# Reading an antibody interface with a CENP-V/GFA domain, mutation by mutation

The starting design is an antibody Fv modelled against the loops and neighbouring strands of a CENP-V/GFA domain-containing protein from Streptomycetaceae. All structures and binding effects described here are computed, not measured.

Target sequence: MAESIVVPDLWTGHCQCGDHAYEASGIPNDPHLCSCEHCTRLSGAPAMAWVGFHRDALKWTGPVGEPTYFSTWPTLHRGSCQRCRTQLTSVADGSDMIMVAIFSLSRSAELAPVGHSYREEAAPWMAITLAPDPQRRT

Starting design: VH: EVQLVQSGAEVKKPGSSVKVSCKASGGSFSNSYISWVRQAPGQGLEWMGAINVMIDLTNYAQKFQGRVTITADESTSTAYMELSSLRSEDTAVYYCARFLIDGPRQWYWGQGTLVTVSS VL: NFMLTQPHSVSESPGKTVTISCTRSSGSISKYNVQWYQQRPGSAPTTVIYEDTKRPSGVPDRFSGSIDSSSNSASLTISGLKTEDEADYYCQSPGSGNFPMIFGGGTKLTVL

This is the structural model for those sequences.
């Protein structure tokens, strides 16, 4: 018989030290890369990887609660762990979505990016090719 | 099974220091977030500070900053809280509480240690 | 940080139901896990509810927790009250600035 019991779509993530952990329910929306200056400078990487969940579907479950915030714009707030510096979230005022860093999720390997924001700003010495999304028909 | 066993009651004079121990069993000690909480007679619970054992990094409530030191010894699976410059209003029961970072999402409590500060 | 406000005391008769509230002064209470602790006189606190609604092993199912987002509050409900339930009850939630334990002021439950 099936050894697995179908678990509701529940995605869990945490920072490196575990102070900040979260659960997000529902279907992950729009996994993508971003090479804007804020993403590359804050991470020290040529791109960050993001995925969205509805804001009401995310709950902080770690011992410390939610991360500390830095505003890259007056209306855009990035959450990170003050202790281990893991980047966790990006939230725009007025949006019903919260973006989480894909690689803060335990199931990160299941989320292939389907797009690349600010690709024209990516380092000229790097070429990124995204795998085709078999569920897209365009 | 998670258990926390604290050191015994102490009677101290004003101006001295006390160091309370909290020995943990069950689960990996390094994956612990350990808080210290006190309760003065007839009063509520007051958080004092904590340590993330994995990264050996402490955090203190502003009220206790400069008087409290929290440490952990991985070789003995024991956390410590030292409170200095004791005053009579520091008379309280001191508790440790443990959260397993990669385990069940609840706090487990020690039995408490009564510290009495009197002249 | 925020405050968690509880009634100072509540009382009810054996066999009846009591509800103890815990109201958060700022930020949404539903975004964090809320714990409830029972403390009998002379004893350490023990967890009766964690993650808003879950009971540790050994806690009777007559203890239940809930969240009401519209009033920004958590509640502990104890049905079928027994005299042994007479204790102080504290709610707790994490705060900002690496402050893991913000406690409510406590509620003395008297079982008449």
């Amino acid at each position: 018989m099936a050894e697995s019991i179908v678990v509701p779509d529940l995605w869990t993530g945490h920072c490196q030290c575990g102070d900040h952990a979260y659960e997000a329910s529902g279907i992950p929306n729009d996994p993508h890369l971003c090479s804007c200056e804020h993403c590359t400078r804050l991470s020290g990487a040529p791109a960050m990887a993001w995925v969205g969940f509805h804001r009401d579907a995310l709950k902080w479950t770690g011992p410390v609660g939610e991360p500390t915030y830095f505003s890259t714009w007056p209306t855009l707030h990035r959450g990170s762990c003050q202790r281990c510096r893991t980047q966790l979230t990006s939230v725009a005022d007025g949006s019903d979505m919260i973006m989480v860093a894909i690689f803060s999720l335990s199931r990160s390997a299941e989320l292939a990016p389907v797009g690349h924001s600010y690709r024209e700003e990516a380092a000229p010495w790097m070429a990124i090719t995204l795998a085709p999304d078999p569920q897209r028909r365009t | 099974e998670v258990q926390l066993v604290q050191s015994g009651a102490e009677v101290k004079k004003p101006g001295s220091s006390v160091k309370v121990s909290c020995k943990a069993s069950g689960g990996s000690f390094s994956n612990s977030y350990i808080s210290w909480v006190r309760q003065a007679p007839g009063q509520g619970l007051e958080w004092m500070g904590a340590i993330n054992v994995m990264i050996d990094l402490t955090n203190y409530a502003q009220k206790f900053q400069g008087r409290v030191t929290i440490t952990a010894d991985e070789s003995t699976s024991t956390a410590y809280m030292e409170l200095s410059s004791l005053r009579s209003e520091d008379t309280a029961v001191y508790y440790c509480a443990r959260f397993l970072i990669d385990g069940p999402r609840q706090w487990y409590w020690g039995q408490g240690t009564l510290v009495t500060v009197s002249s | 940080n925020f405050m968690l406000t509880q009634p100072h005391s509540v009382s009810e008769s054996p066999g009846k139901t009591v509800t103890i509230s815990c109201t958060r002064s700022s930020g949404s209470i539903s975004k964090y896990n809320v714990q409830w602790y029972q403390q009998r006189p002379g004893s350490a606190p023990t967890t009766v509810i964690y993650e808003d609604t879950k009971r540790p092993s050994g806690v009777p199912d007559r203890f239940s927790g809930s969240i009401d987002s519209s009033s920004n509050s958590a509640s502990l409900t104890i049905s079928g009250l027994k005299t042994e339930d007479e204790a102080d009850y504290y709610c707790q939630s994490p705060g900002s600035g690496n402050f893991p334990m913000i406690f409510g002021g406590g509620t003395k439950l008297t079982v008449l």

Numbering is sequential along each chain. Antibody residues carry the prefix VH or VL, and target residues have none.

The target loop from G62 to G65 lies among VH Y33, VH F99, VH W107, VL P94 and VL N98. CDR-H2 meets C17, D19 and R83, while CDR-L1 reaches R55, D56, K59, W60 and E66. Salt bridges also join VH R105 to E23 and VL D52 to K59.

## Trial 1: VL P100N

With VL P100N, predicted binding deteriorates sharply from the starting design. The CDR-L3 proline only grazes P63, and the variant cannot be placed reliably, so contacts do not explain the loss. Proline restricts the backbone and may hold this loop in shape. It stays.

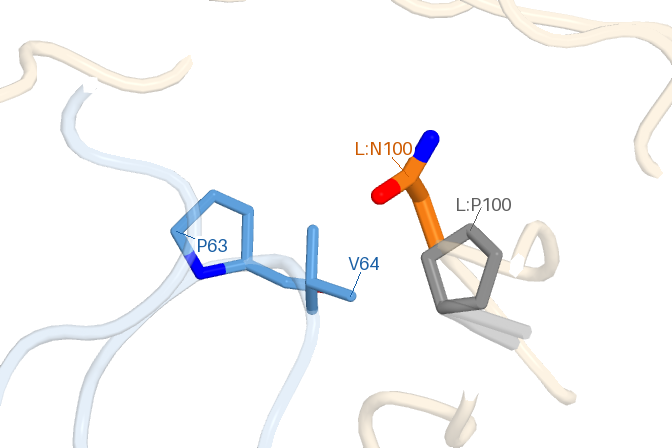
VL P100N near P63 and V64, with the old side chain gray, the new one orange and target residues blue. The close-ups each come from a single predicted structure, whose polar contacts are dashed; only those that persist from model to model count as bonds in the text.

## Trial 2: VH M54F + VH L57R + VH I101V + VL F99P

For VH M54F + VH L57R + VH I101V + VL F99P, predicted affinity falls far below that of the starting design, which is retained. Originally VH M54 rests against C17, VH L57 against R83 and VH I101 against G18, while VL F99 skims V64.

The variant has no dependable bound structure. An arginine near R83 could be repelled, and a new proline could distort CDR-L3, but no single mutation can be blamed.

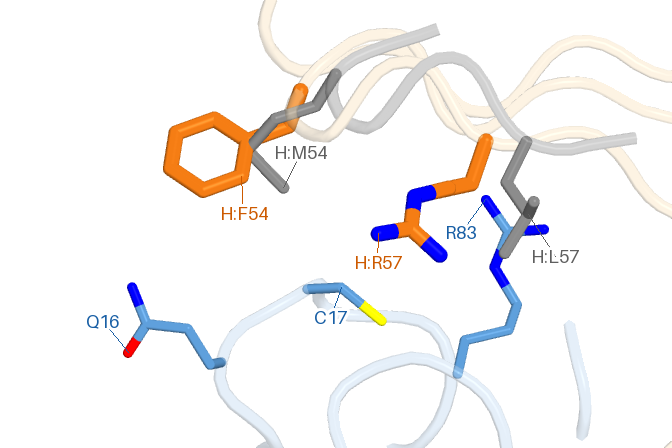
VH L57R and VH M54F beside Q16, C17 and R83.

## Trial 3: VH I55F

With VH I55F in place, predicted binding is much stronger than for the starting design. Both side chains lie against C17 from CDR-H2, but the broader phenylalanine ring plausibly covers the cysteine better. Its neighbours adjust: VH L57 now meets C17, and VH M54 leaves it. This becomes the best design so far.

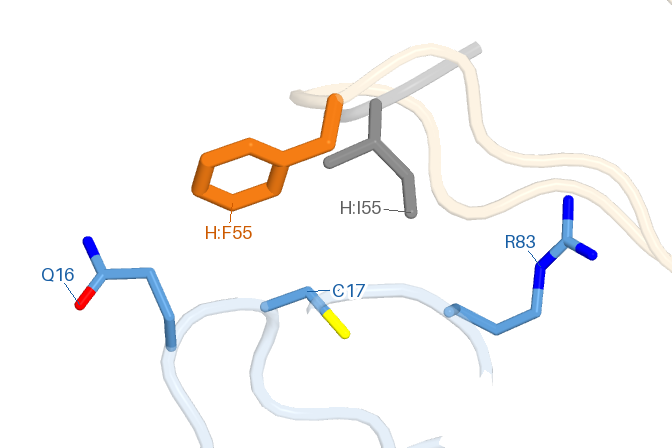
VH I55F beside Q16, C17 and R83.

## Trial 4: VL Y32I + VL N33D

In the model, VL Y32I + VL N33D should raise affinity over the best design so far. In CDR-L1, VL Y32 leans on W60 and E66 and hydrogen-bonds to E66, whereas isoleucine only brushes that area. VL D33 turns a hydrogen bond with K59 into a salt bridge.

Elsewhere, VL N98 loses a hydrogen bond to Q82, and VH R105 comes near the similarly charged K59. The new salt bridge may outweigh these costs, though neither mutation is tested alone. Both are carried forward.

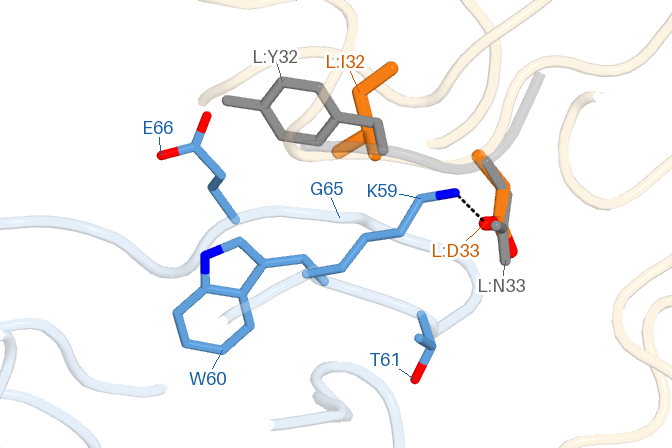
VL Y32I + VL N33D among K59, W60, T61, G65 and E66.

## Trial 5: VL N98S + VL P100Y

After VL N98S + VL P100Y, computed binding is far poorer than for the best design so far. The shorter VL S98 loses the asparagine's hydrogen bond to H20. VL Y100 keeps the proline's contact with V64 and adds a hydrogen bond to D19.

VH Y33 gains hydrogen bonds to C17 and D19 but leaves V64, while VH L57 leaves C17 and VH F99 leaves G62. The new polar contacts apparently cannot repay lost packing or an altered CDR-L3 shape. The pair is dropped.

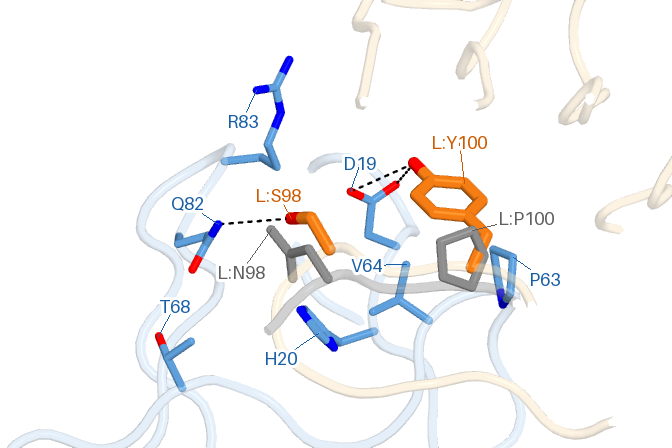
VL N98S + VL P100Y with D19, H20, V64 and Q82 among the surrounding residues.

## Trial 6: VH I101F + VL I32F + VL D33N + VL G97I

For VH I101F + VL I32F + VL D33N + VL G97I, predicted affinity rises above the best design so far. VH F101 in CDR-H3 keeps G18 and also reaches P63. VL F32 settles against W60, G65 and E66, and VL N33 returns from a salt bridge to a hydrogen bond with K59. VL I97 meets V64 and R83, where glycine made no lasting contact.

CDR-L3 also forms backbone-to-backbone hydrogen bonds, VL G95 with E66 and VL S96 with V64, although VL P94 leaves V64 and VL N98 releases H20. Fuller nonpolar coverage and backbone pairing may explain the gain, but credit belongs to the set. All four are carried forward.

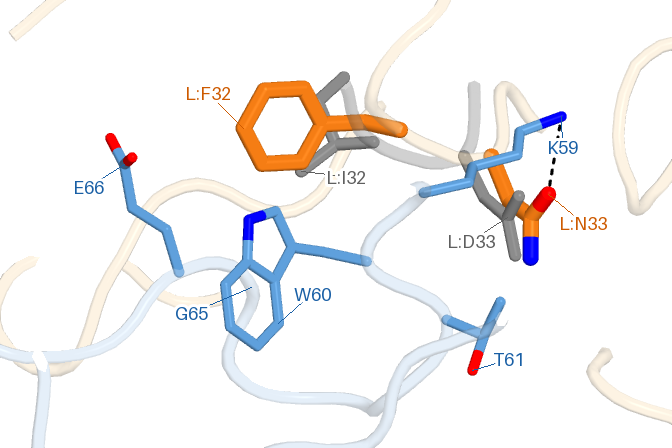
VL I32F and VL D33N among K59, W60, T61, G65 and E66.

## Trial 7: VH T58Q + VH F101H + VL K31L + VL I97D

With VH T58Q + VH F101H + VL K31L + VL I97D in place, modelled binding is weaker than for the best design so far. The VH positions keep their contacts, and histidine adds a hydrogen bond to D19. VL L31 loses the lysine's hydrogen bond to the R55 backbone. VL D97 gives up V64 and R83 for glancing contact with E66 and T68.

The backbone bonds from VL G95 and VL S96 also vanish. Placing a carboxylate at a hydrophobic contact near E66 is one plausible cost. The set is not kept.

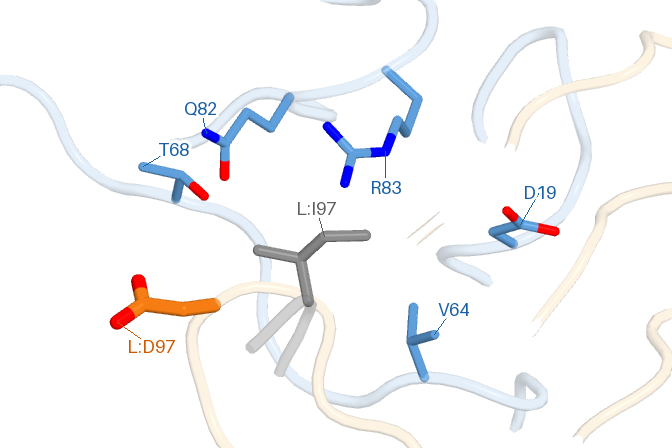
VL I97D near D19, V64, T68, Q82 and R83.

## Trial 8: VL K31Y + VL P100N

By computation, VL K31Y + VL P100N should lower affinity greatly from the best design so far. Tyrosine preserves the backbone pairing with W60 but loses the bond to R55. VL N33 loses its bond to K59, which now meets the CDR-L1 backbone.

VL N100 still touches V64, so its contacts reveal little. Trial 1 suggests that removing the proline contributes, though losing the lysine may matter too. Neither mutation is retained.

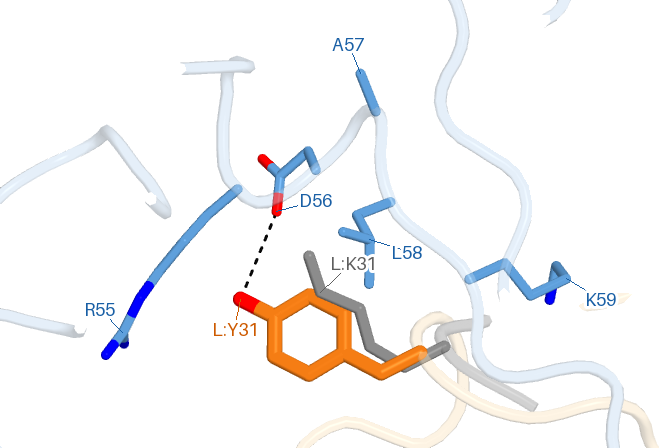
VL K31Y beside the target stretch from R55 to K59.

## Trial 9: VH F55V + VL P94L

With VH F55V + VL P94L, predicted binding declines from the best design so far. Valine still meets C17 but offers less surface, and VH L57 loses its contact there, consistent with the advantage of a ring in trial 3. In CDR-L3, leucine trades the proline's fit against G65 for faint contacts around it. Either change could be costly, and both are discarded.

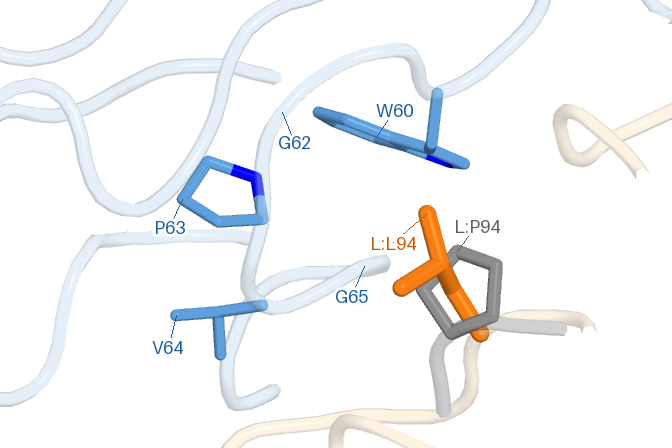
VL P94L near W60, G62, P63, V64 and G65.

## Trial 10: VH Y33F

For VH Y33F, predicted affinity stays about level with the best design so far. Without its hydroxyl, this CDR-H1 residue loses D19 but still covers P63 and V64, while VH L57 and VH N59 gain contacts with R83. The hydroxyl seems dispensable, or those gains offset its loss. Tyrosine stays.

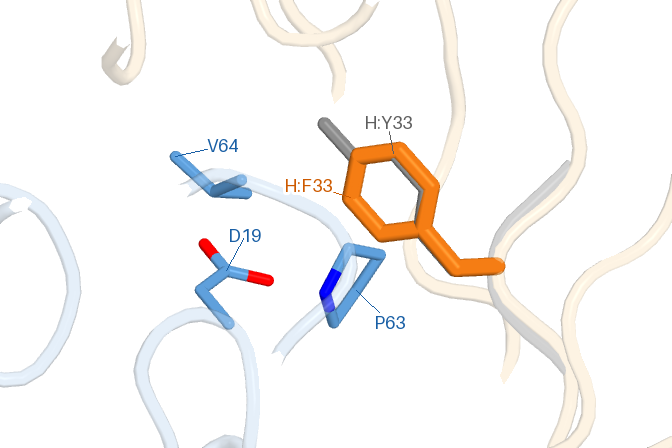
VH Y33F beside D19, P63 and V64.

## Trial 11: VH T58Q

With VH T58Q in place, expected binding is about the same as for the best design so far. This CDR-H2 position hydrogen-bonds to R83 through its backbone, which either residue can do. That makes it an unlikely cause of the loss in trial 7. Threonine is retained.

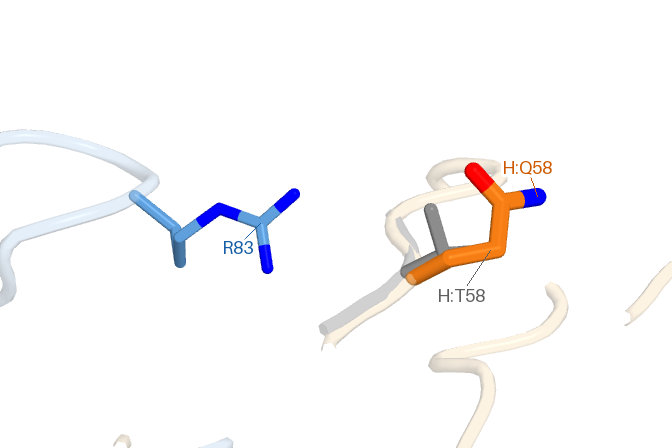
VH T58Q beside R83.

## Trial 12: VH N52M + VH L57E

In the model, VH N52M + VH L57E should cut affinity steeply from the best design so far. VH N52 hydrogen-bonds to D19 and the C17 backbone, whereas methionine merely lies against D19. VH E57 stays beside R83, bonding through its own backbone without forming a salt bridge, and loses the leucine's contact with C17.

VL I97 also leaves R83. Despite new hydrogen bonds elsewhere, CDR-H2 probably matches the C17 to D19 loop less well. The pair is dropped.

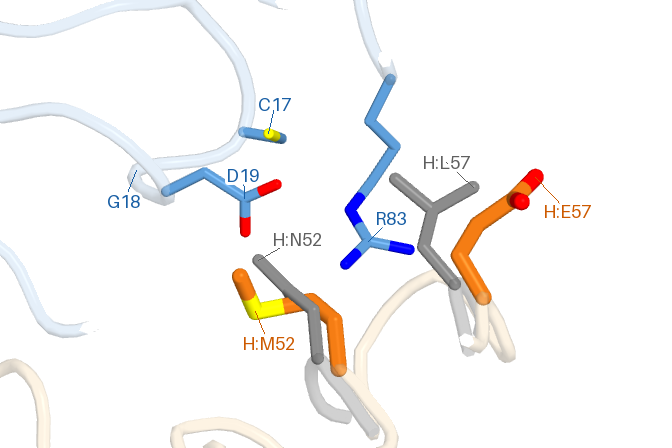
VH N52M + VH L57E near C17, G18, D19 and R83.

## Trial 13: VH Y33V + VH F55M + VH T58R + VL G95N

After VH Y33V + VH F55M + VH T58R + VL G95N, computed binding deteriorates severely from the best design so far. The set removes the rings of VH Y33, over P63 and V64, and VH F55, over C17. It also puts an arginine near R83 and replaces the glycine whose backbone pairs with E66. No trustworthy complex emerges, so these remain only possible causes. None is kept.

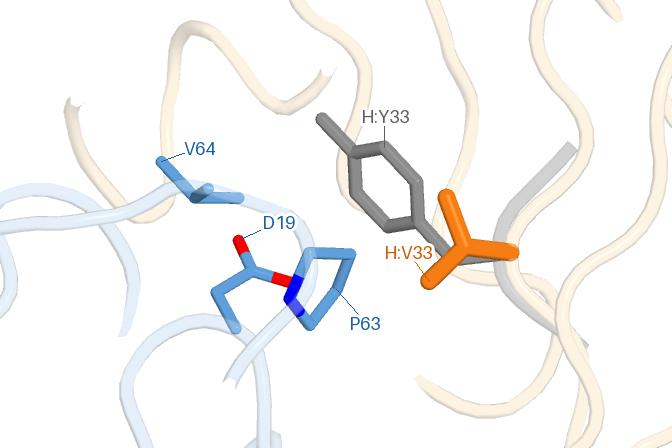
VH Y33V laid onto the earlier design's pose, near D19, P63 and V64.

## Trial 14: VL F32M

For VL F32M, predicted affinity is essentially unchanged from the best design so far. Methionine rests against W60, G65 and E66 as phenylalanine does, suggesting that this CDR-L1 site accepts nonpolar bulk without needing a ring. Phenylalanine stays.

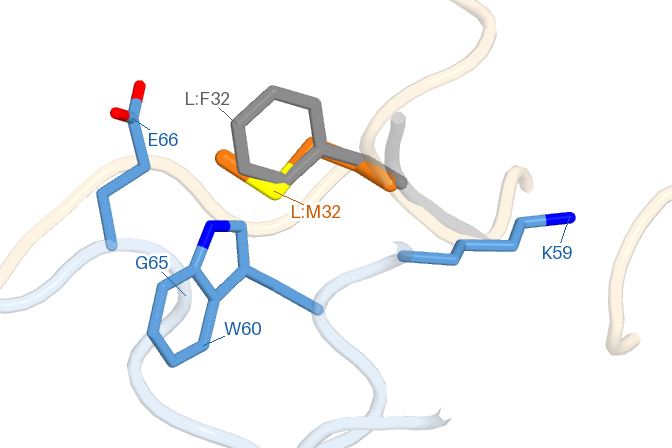
VL F32M among K59, W60, G65 and E66.

## The best design and what this target wants

The best design overall comes from trial 6 and is predicted to bind far more strongly than the start, with a confidently modelled interface. Its net mutations are VH I55F + VH I101F + VL Y32F + VL G97I.

Final design: VH: EVQLVQSGAEVKKPGSSVKVSCKASGGSFSNSYISWVRQAPGQGLEWMGAINVMFDLTNYAQKFQGRVTITADESTSTAYMELSSLRSEDTAVYYCARFLFDGPRQWYWGQGTLVTVSS VL: NFMLTQPHSVSESPGKTVTISCTRSSGSISKFNVQWYQQRPGSAPTTVIYEDTKRPSGVPDRFSGSIDSSSNSASLTISGLKTEDEADYYCQSPGSINFPMIFGGGTKLTVL

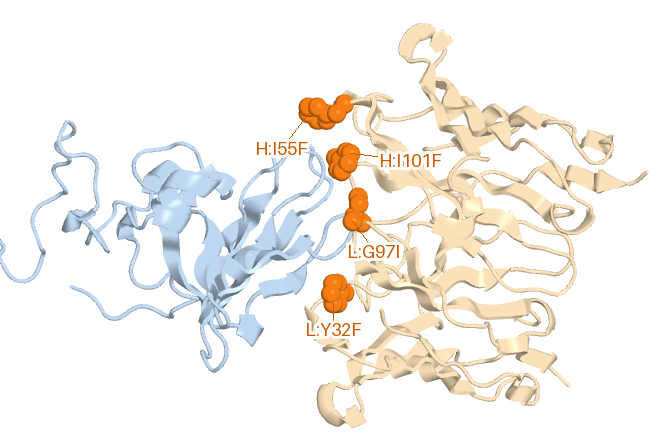
The final complex, with the target pale blue, the binder pale orange and side chains that differ from the start as orange spheres.

The predictions favor hydrophobic cover over C17, G18, P63 and V64. Phenylalanine at VH 55 has the clearest support, since it improves predicted binding on its own. Aromatic rings at VH 33, VH 99, VH 101 and VH 107 surround P63, and VL I97 spans V64 and R83, although VH F101 and VL I97 are supported only as part of a group.

Around that core, the favored design keeps VH N52 for hydrogen bonds to C17 and D19, VH R105 and VL D52 for salt bridges, VL K31 for the R55 backbone, and CDR-L3 backbone pairing with V64 and E66. There is room for phenylalanine at VH 33, glutamine at VH 58 and methionine at VL 32.

The predictions argue against replacing VL P100, as every variant lacking it fares far worse. More tentatively, because the evidence comes from combined mutations, they disfavor charged residues at VH 57 or VL 97, smaller side chains at VH 55, and giving up the side-chain hydrogen bonds of VH N52 or VL K31.